# Nanobody variants against the E. coli arsenical resistance operon repressor

This site on the Escherichia coli arsenical resistance operon repressor mixes charges of both signs with nonpolar side chains and exposed backbone, spread over helices, a strand and loops. A binder has to cover the greasy parts without leaving buried polar groups unpaired.

Target sequence: MLQLTPLQLFKNLSDETRLGIVLLLREMGELCVCDLCMALDQSQPKISRHLAMLRESGILLDRKQGKWVHYRLSPHIPSWAAQIIEQAWLSQQDDVQVIARKLASVNCSGSSKAVCI

Starting nanobody (VHH) sequence: EVQLVESGGGVVQPGRSLRLSCAASGFSVSNYDVHWVRQAPGKGLEWIGYITLLGPTKYNPSLKSLVTISRDDSTNTLYLQMNSLRAEDTAIYYCAKPEWYFGAPYNLEGLDYWGKGTLVTVSS

Folding the sequences together gives this model.
Amino acid sequence: MLQLTPLQLFKNLSDETRLGIVLLLREMGELCVCDLCMALDQSQPKISRHLAMLRESGILLDRKQGKWVHYRLSPHIPSWAAQIIEQAWLSQQDDVQVIARKLASVNCSGSSKAVCI
Amino acid sequence: EVQLVESGGGVVQPGRSLRLSCAASGFSVSNYDVHWVRQAPGKGLEWIGYITLLGPTKYNPSLKSLVTISRDDSTNTLYLQMNSLRAEDTAIYYCAKPEWYFGAPYNLEGLDYWGKGTLVTVSS
């Protein structure tokens, strides 16, 4: 099922916040809104708007896990798009891994239940 | 039709090195993150690392200095090089892949296809 075009992908990733979201999800697999707010140092309204844009374009998927909404890259993105995301992710490894190590040490799974505002 | 077949296990003396192979069929190893995982006797599964679909590798930090993962796209085979083996490295070693392109580090529940494993015994 073809949903995503190259133009749509590049338009979405041409934003610093949306690119950051996509690269962190590639690294971490699945994150909640509060993780993304912390990692990108952005407000929840801004992060939520960008998540909506990415979800509407088919780049990512949300699911409810208990009380929280979690996001991940959609398993339905085509192979060419996955490879573009991978190359972008490889180019930013140092920055992404620093943020990923920080988030892993905080443990967002309910022990620090702060809602990103 | 997706298959992963590990080989190269056996009995090896402490301090020695060993290279395991994972022959893949039904998919191209260059299109997926492919992982190595091990299970010591009586223990849970331990994620070793993976090679990403474009080639770079990532490792469990506790094992990083002891292991190297590589891939030969022309033979559709992965390798796990293990050095300075110790008794605690005795385990069944598996290669595994997710159904889609990406796997996350440490996320064993995201691995959908597994080989039957190859036993490595480190013993004098």

All structures and outcomes here are computed, not measured. Residues are numbered sequentially along each chain, not by an antibody scheme. Every swap is made in the binder and compared with the current lead, initially the starting design.

Trial 1. K58R changes a CDR2 lysine that forms a salt bridge with target E27 and rests against W89. The variant ranks better and becomes the current lead. Arginine keeps both contacts, reaches target Q97 and hydrogen-bonds to Q93, so its longer, broader side chain may suit this polar patch.

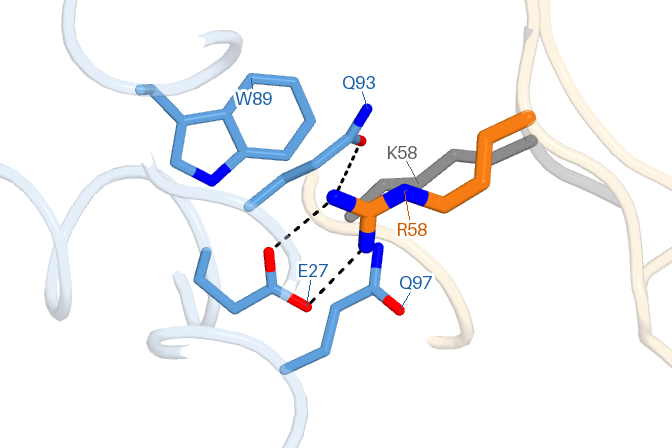
K58R with target E27, W89, Q93 and Q97, showing the old side chain in gray, the new one in orange and target residues in blue. Dashes in these pictures mark polar contacts in a single prediction; the text goes by what most predictions agree on, which may be fewer bonds.

Trial 2. F102Y adds a hydroxyl to a CDR3 ring lying among target R26, L73, A82 and E86. Predicted binding is about the same, and F102 stays. Tyrosine hydrogen-bonds to the A82 backbone but loses the E86 contact, and neighboring binder Y101 lets go of target I77. Gains and losses may cancel.

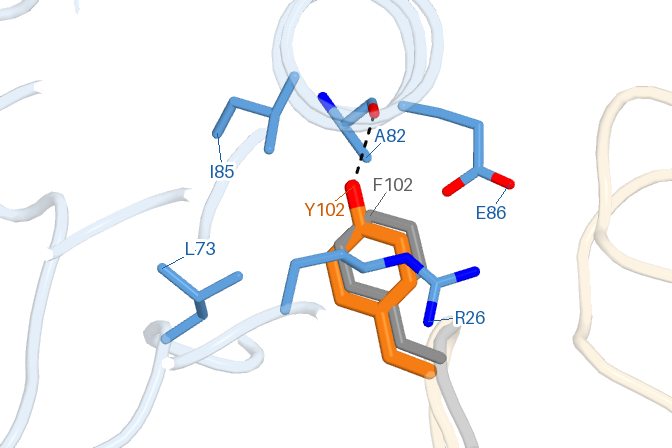
F102Y amid target R26, L73, A82, I85 and E86.

Trial 3. Y101P replaces a CDR3 tyrosine that hydrogen-bonds to the backbone of target I77 and S79 and also touches P78 and A82. The swap underperforms in silico and is dropped. No reliable bound structure emerges. Proline cannot make the same hydrogen bonds, and its rigid ring probably reshapes the loop.

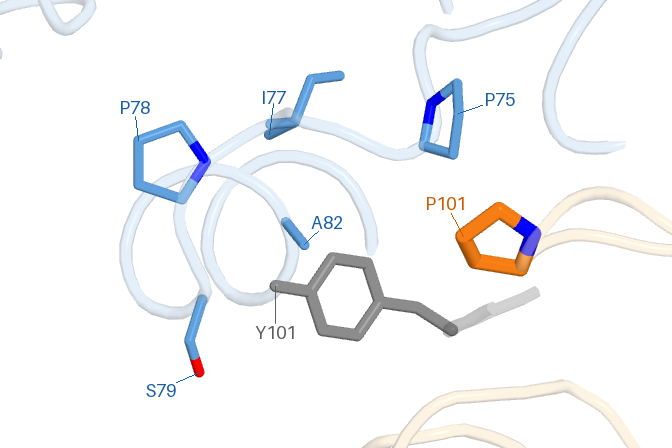
Y101P beside target I77, P78, S79 and A82.

Trial 4. T52S removes a methyl from a CDR2 threonine that hydrogen-bonds to target E86 and touches W89. The ranking hardly moves, so T52 remains. Serine retains the hydrogen bond and gives up W89, suggesting that the methyl contributes little.

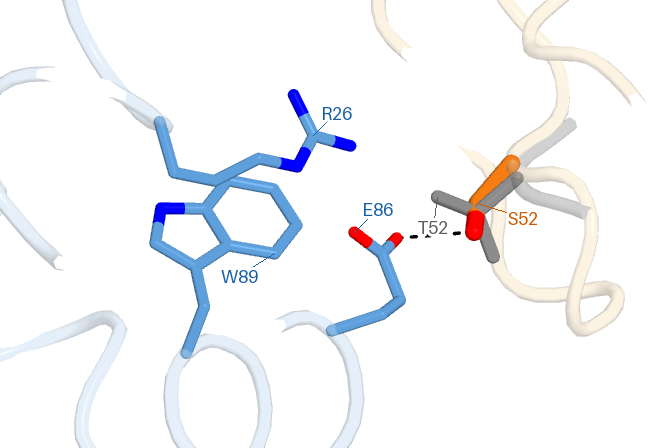
T52S near target R26, E86 and W89.

Trial 5. T52R puts a long, positive side chain at the same spot, between target E86 and W89. The variant is expected to be a far weaker binder and is set aside. Its placement on the target is uncertain. Although E86 offers an opposite charge, there is probably too little room for arginine.

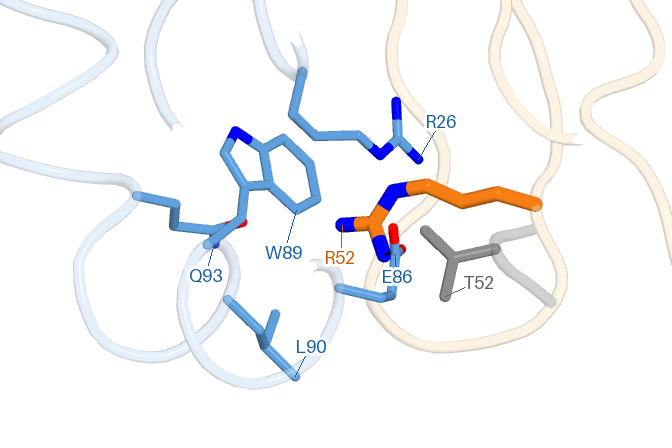
T52R with target R26, E86, W89, L90 and Q93.

Trial 6. E109V exchanges a CDR3 glutamate that has no consistent target contact. It ranks far worse, and E109 is kept. The complex cannot be modelled with confidence, and direct contacts do not explain the drop. A branched, nonpolar valine might disturb the shape of the loop.

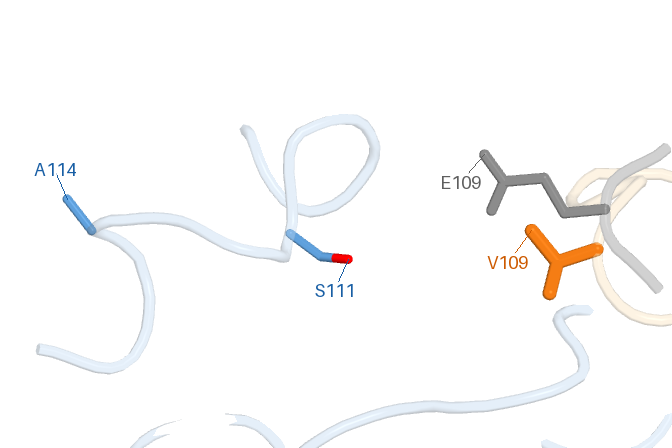
E109V with target S111 and A114.

Trial 7. A104S adds a hydroxyl to a CDR3 alanine resting on target M28. It outperforms the current lead by a wide margin in silico and takes its place. Serine still touches M28 and now hydrogen-bonds to the backbone of E27 and M28. Nearby, the binder's G103 backbone bonds to target R26, and binder Y106 settles against E27 and M28. The hydroxyl likely anchors this whole stretch of CDR3 by pairing with exposed backbone.

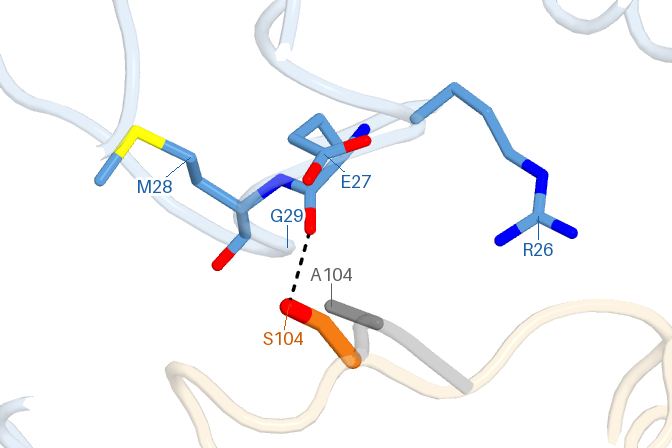
A104S alongside target R26, E27, M28 and G29.

Trial 8. T52W places a bulky indole where threonine meets target E86 and W89. The swap is predicted to impair binding severely and is discarded. It yields no trustworthy binding geometry. With serine tolerated and both large residues penalized, size appears to be the constraint.

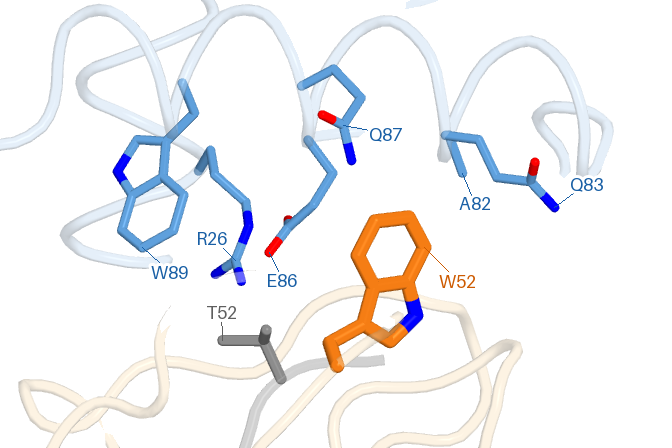
T52W among target R26, A82, Q83, E86, Q87 and W89.

Trial 9. R58K restores lysine where arginine now pairs with target E27 and touches W89 and Q97. The two rank about equally, and R58 stays. Lysine holds the salt bridge and the W89 contact, trading Q97 for a hydrogen bond to Q93. Arginine's earlier advantage does not show with binder S104 present, so the shared positive charge may matter most.

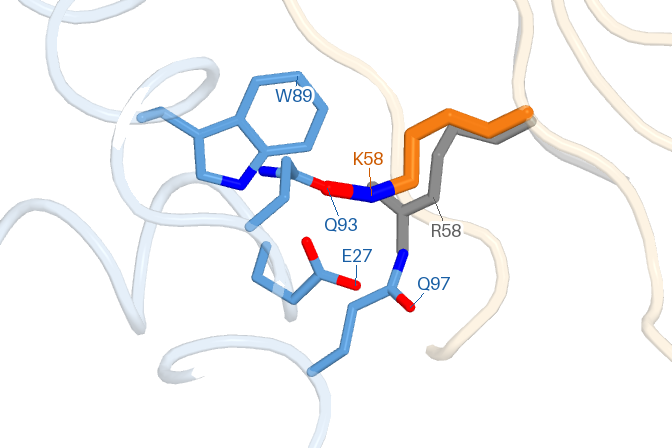
R58K facing target E27, W89, Q93 and Q97.

Trial 10. Y106V shrinks a CDR3 tyrosine that spans the target's E27, M28, A100 and A104. A much weaker binder is expected, so tyrosine is retained. There is no dependable model of the new contacts, but valine is probably too short to bridge these two helical segments.

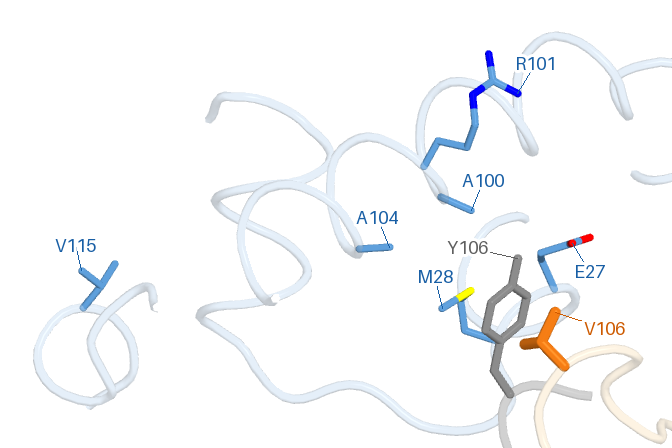
Y106V with target E27, M28, A100, R101 and A104.

Trial 11. L54N puts an amide in place of a CDR2 leucine lying along target E86, Q87 and L90. It performs comparably in silico and is not carried forward. Asparagine exchanges those contacts for a hydrogen bond to target Q83, while binder W47 and P105 gain contacts with target V115 and binder T52 loses its bond to E86. The position seems to accept either polar or nonpolar chemistry.

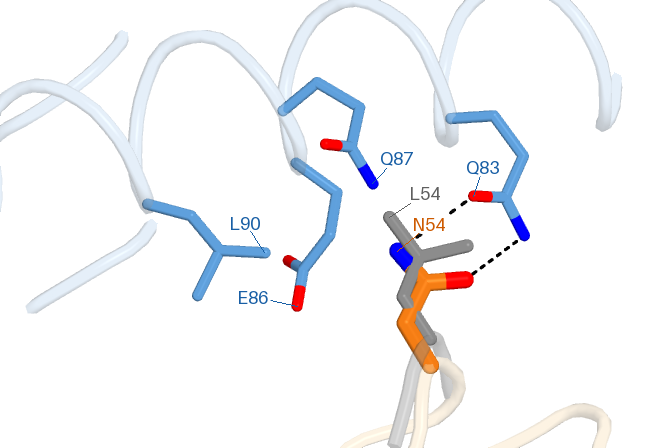
L54N next to target Q83, E86, Q87 and L90.

Trial 12. Y50G removes a CDR2 ring that only grazes target R26 and W89. The variant ranks worse, and Y50 stays. Glycine makes no lasting contact, binder L53 gains contacts with target A82, Q83 and E86, and binder T52 loses its hydrogen bond. The tyrosine may support the shape of CDR2, which flexible glycine would loosen.

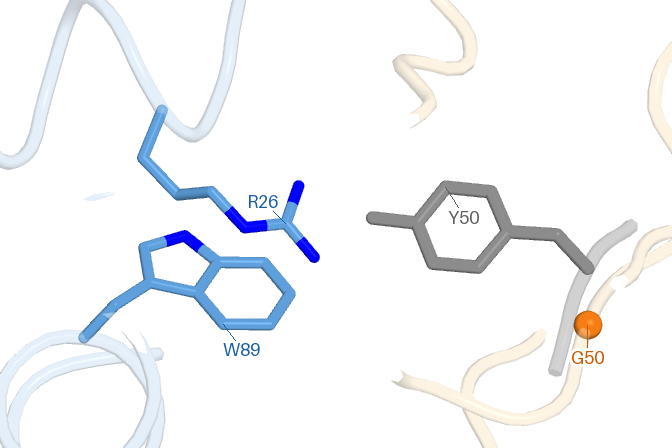
Y50G near target R26 and W89.

Trial 13. W100G strips the side chain from a CDR3 tryptophan that lies against target L73, S74, P75 and I77. The swap is predicted to improve binding and joins the current lead. Glycine merely brushes P75, while binder E99 now meets P75 and binder F102 reaches target I85. Less bulk or a freer backbone may let the loop seat better, although the contacts, some also lost elsewhere, do not settle the cause.

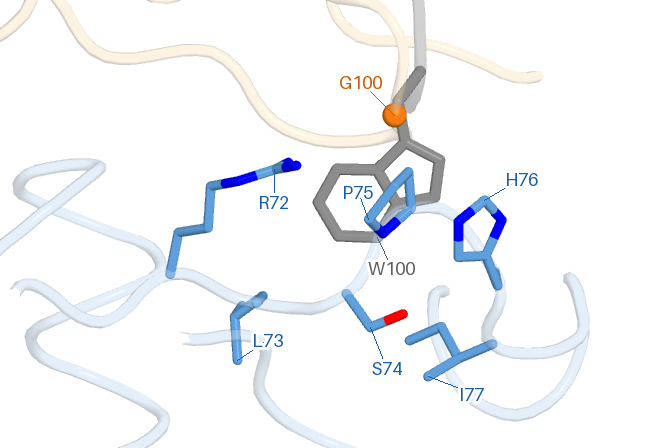
W100G beside target L73, S74, P75 and I77.

Trial 14. E109G removes the CDR3 glutamate side chain, which now lightly touches target K113. Predicted binding is essentially unchanged, and E109 remains. Glycine has no stable partner, while binder T52 and R58 regain contact with target W89. The charge appears dispensable, so the earlier penalty may stem from valine itself, though that swap was made on a different lead.

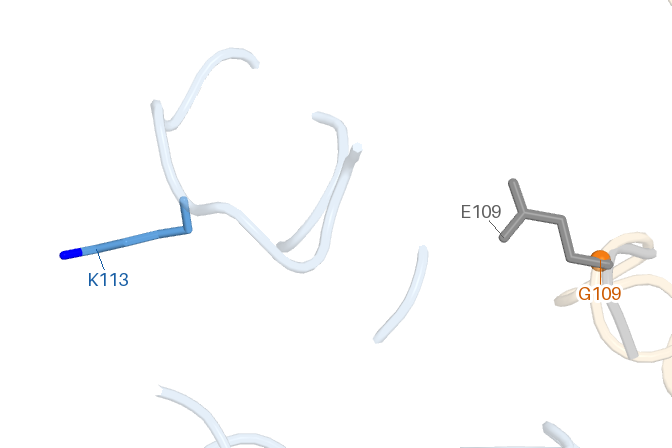
E109G with target K113.

The best design overall comes from trial 13. It carries K58R, W100G and A104S, ranks far better than the start and has a confidently predicted interface.

Final sequence: EVQLVESGGGVVQPGRSLRLSCAASGFSVSNYDVHWVRQAPGKGLEWIGYITLLGPTRYNPSLKSLVTISRDDSTNTLYLQMNSLRAEDTAIYYCAKPEGYFGSPYNLEGLDYWGKGTLVTVSS

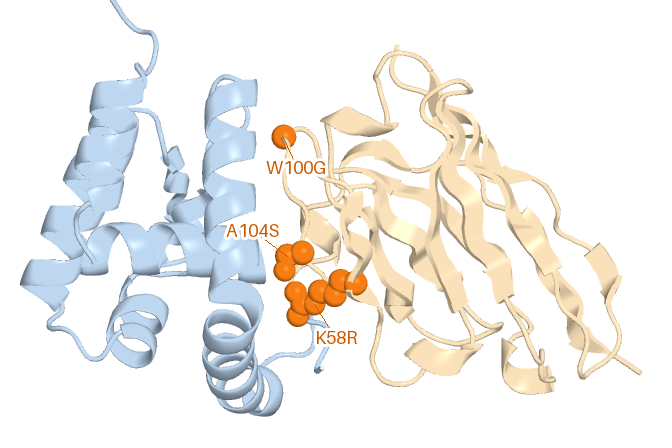
The final complex, with the target in pale blue, the binder in pale orange and side chains that differ from the start as orange spheres.

The predictions favor an interface carried by CDR3 and supported by CDR2. In CDR3, they favor a small hydroxyl at 104 for the backbone of target E27 and M28, tyrosine at 101 for the backbone of I77 and S79, and a large aromatic at 106 reaching from M28 to A100. Either phenylalanine or tyrosine serves at 102, against target R26, L73 and A82, while glycine is preferred to tryptophan at 100.

In CDR2, the favored pattern is a small hydroxyl residue at 52 beside target E86, a positive side chain at 58 opposite E27, and tyrosine at 50, with leucine or asparagine acceptable at 54. Binder D33 in CDR1 forms a modelled salt bridge with target R26, though no trial tests it. The predictions argue against bulk at binder position 52, glycine at 50, proline at 101 and valine at 106 or 109.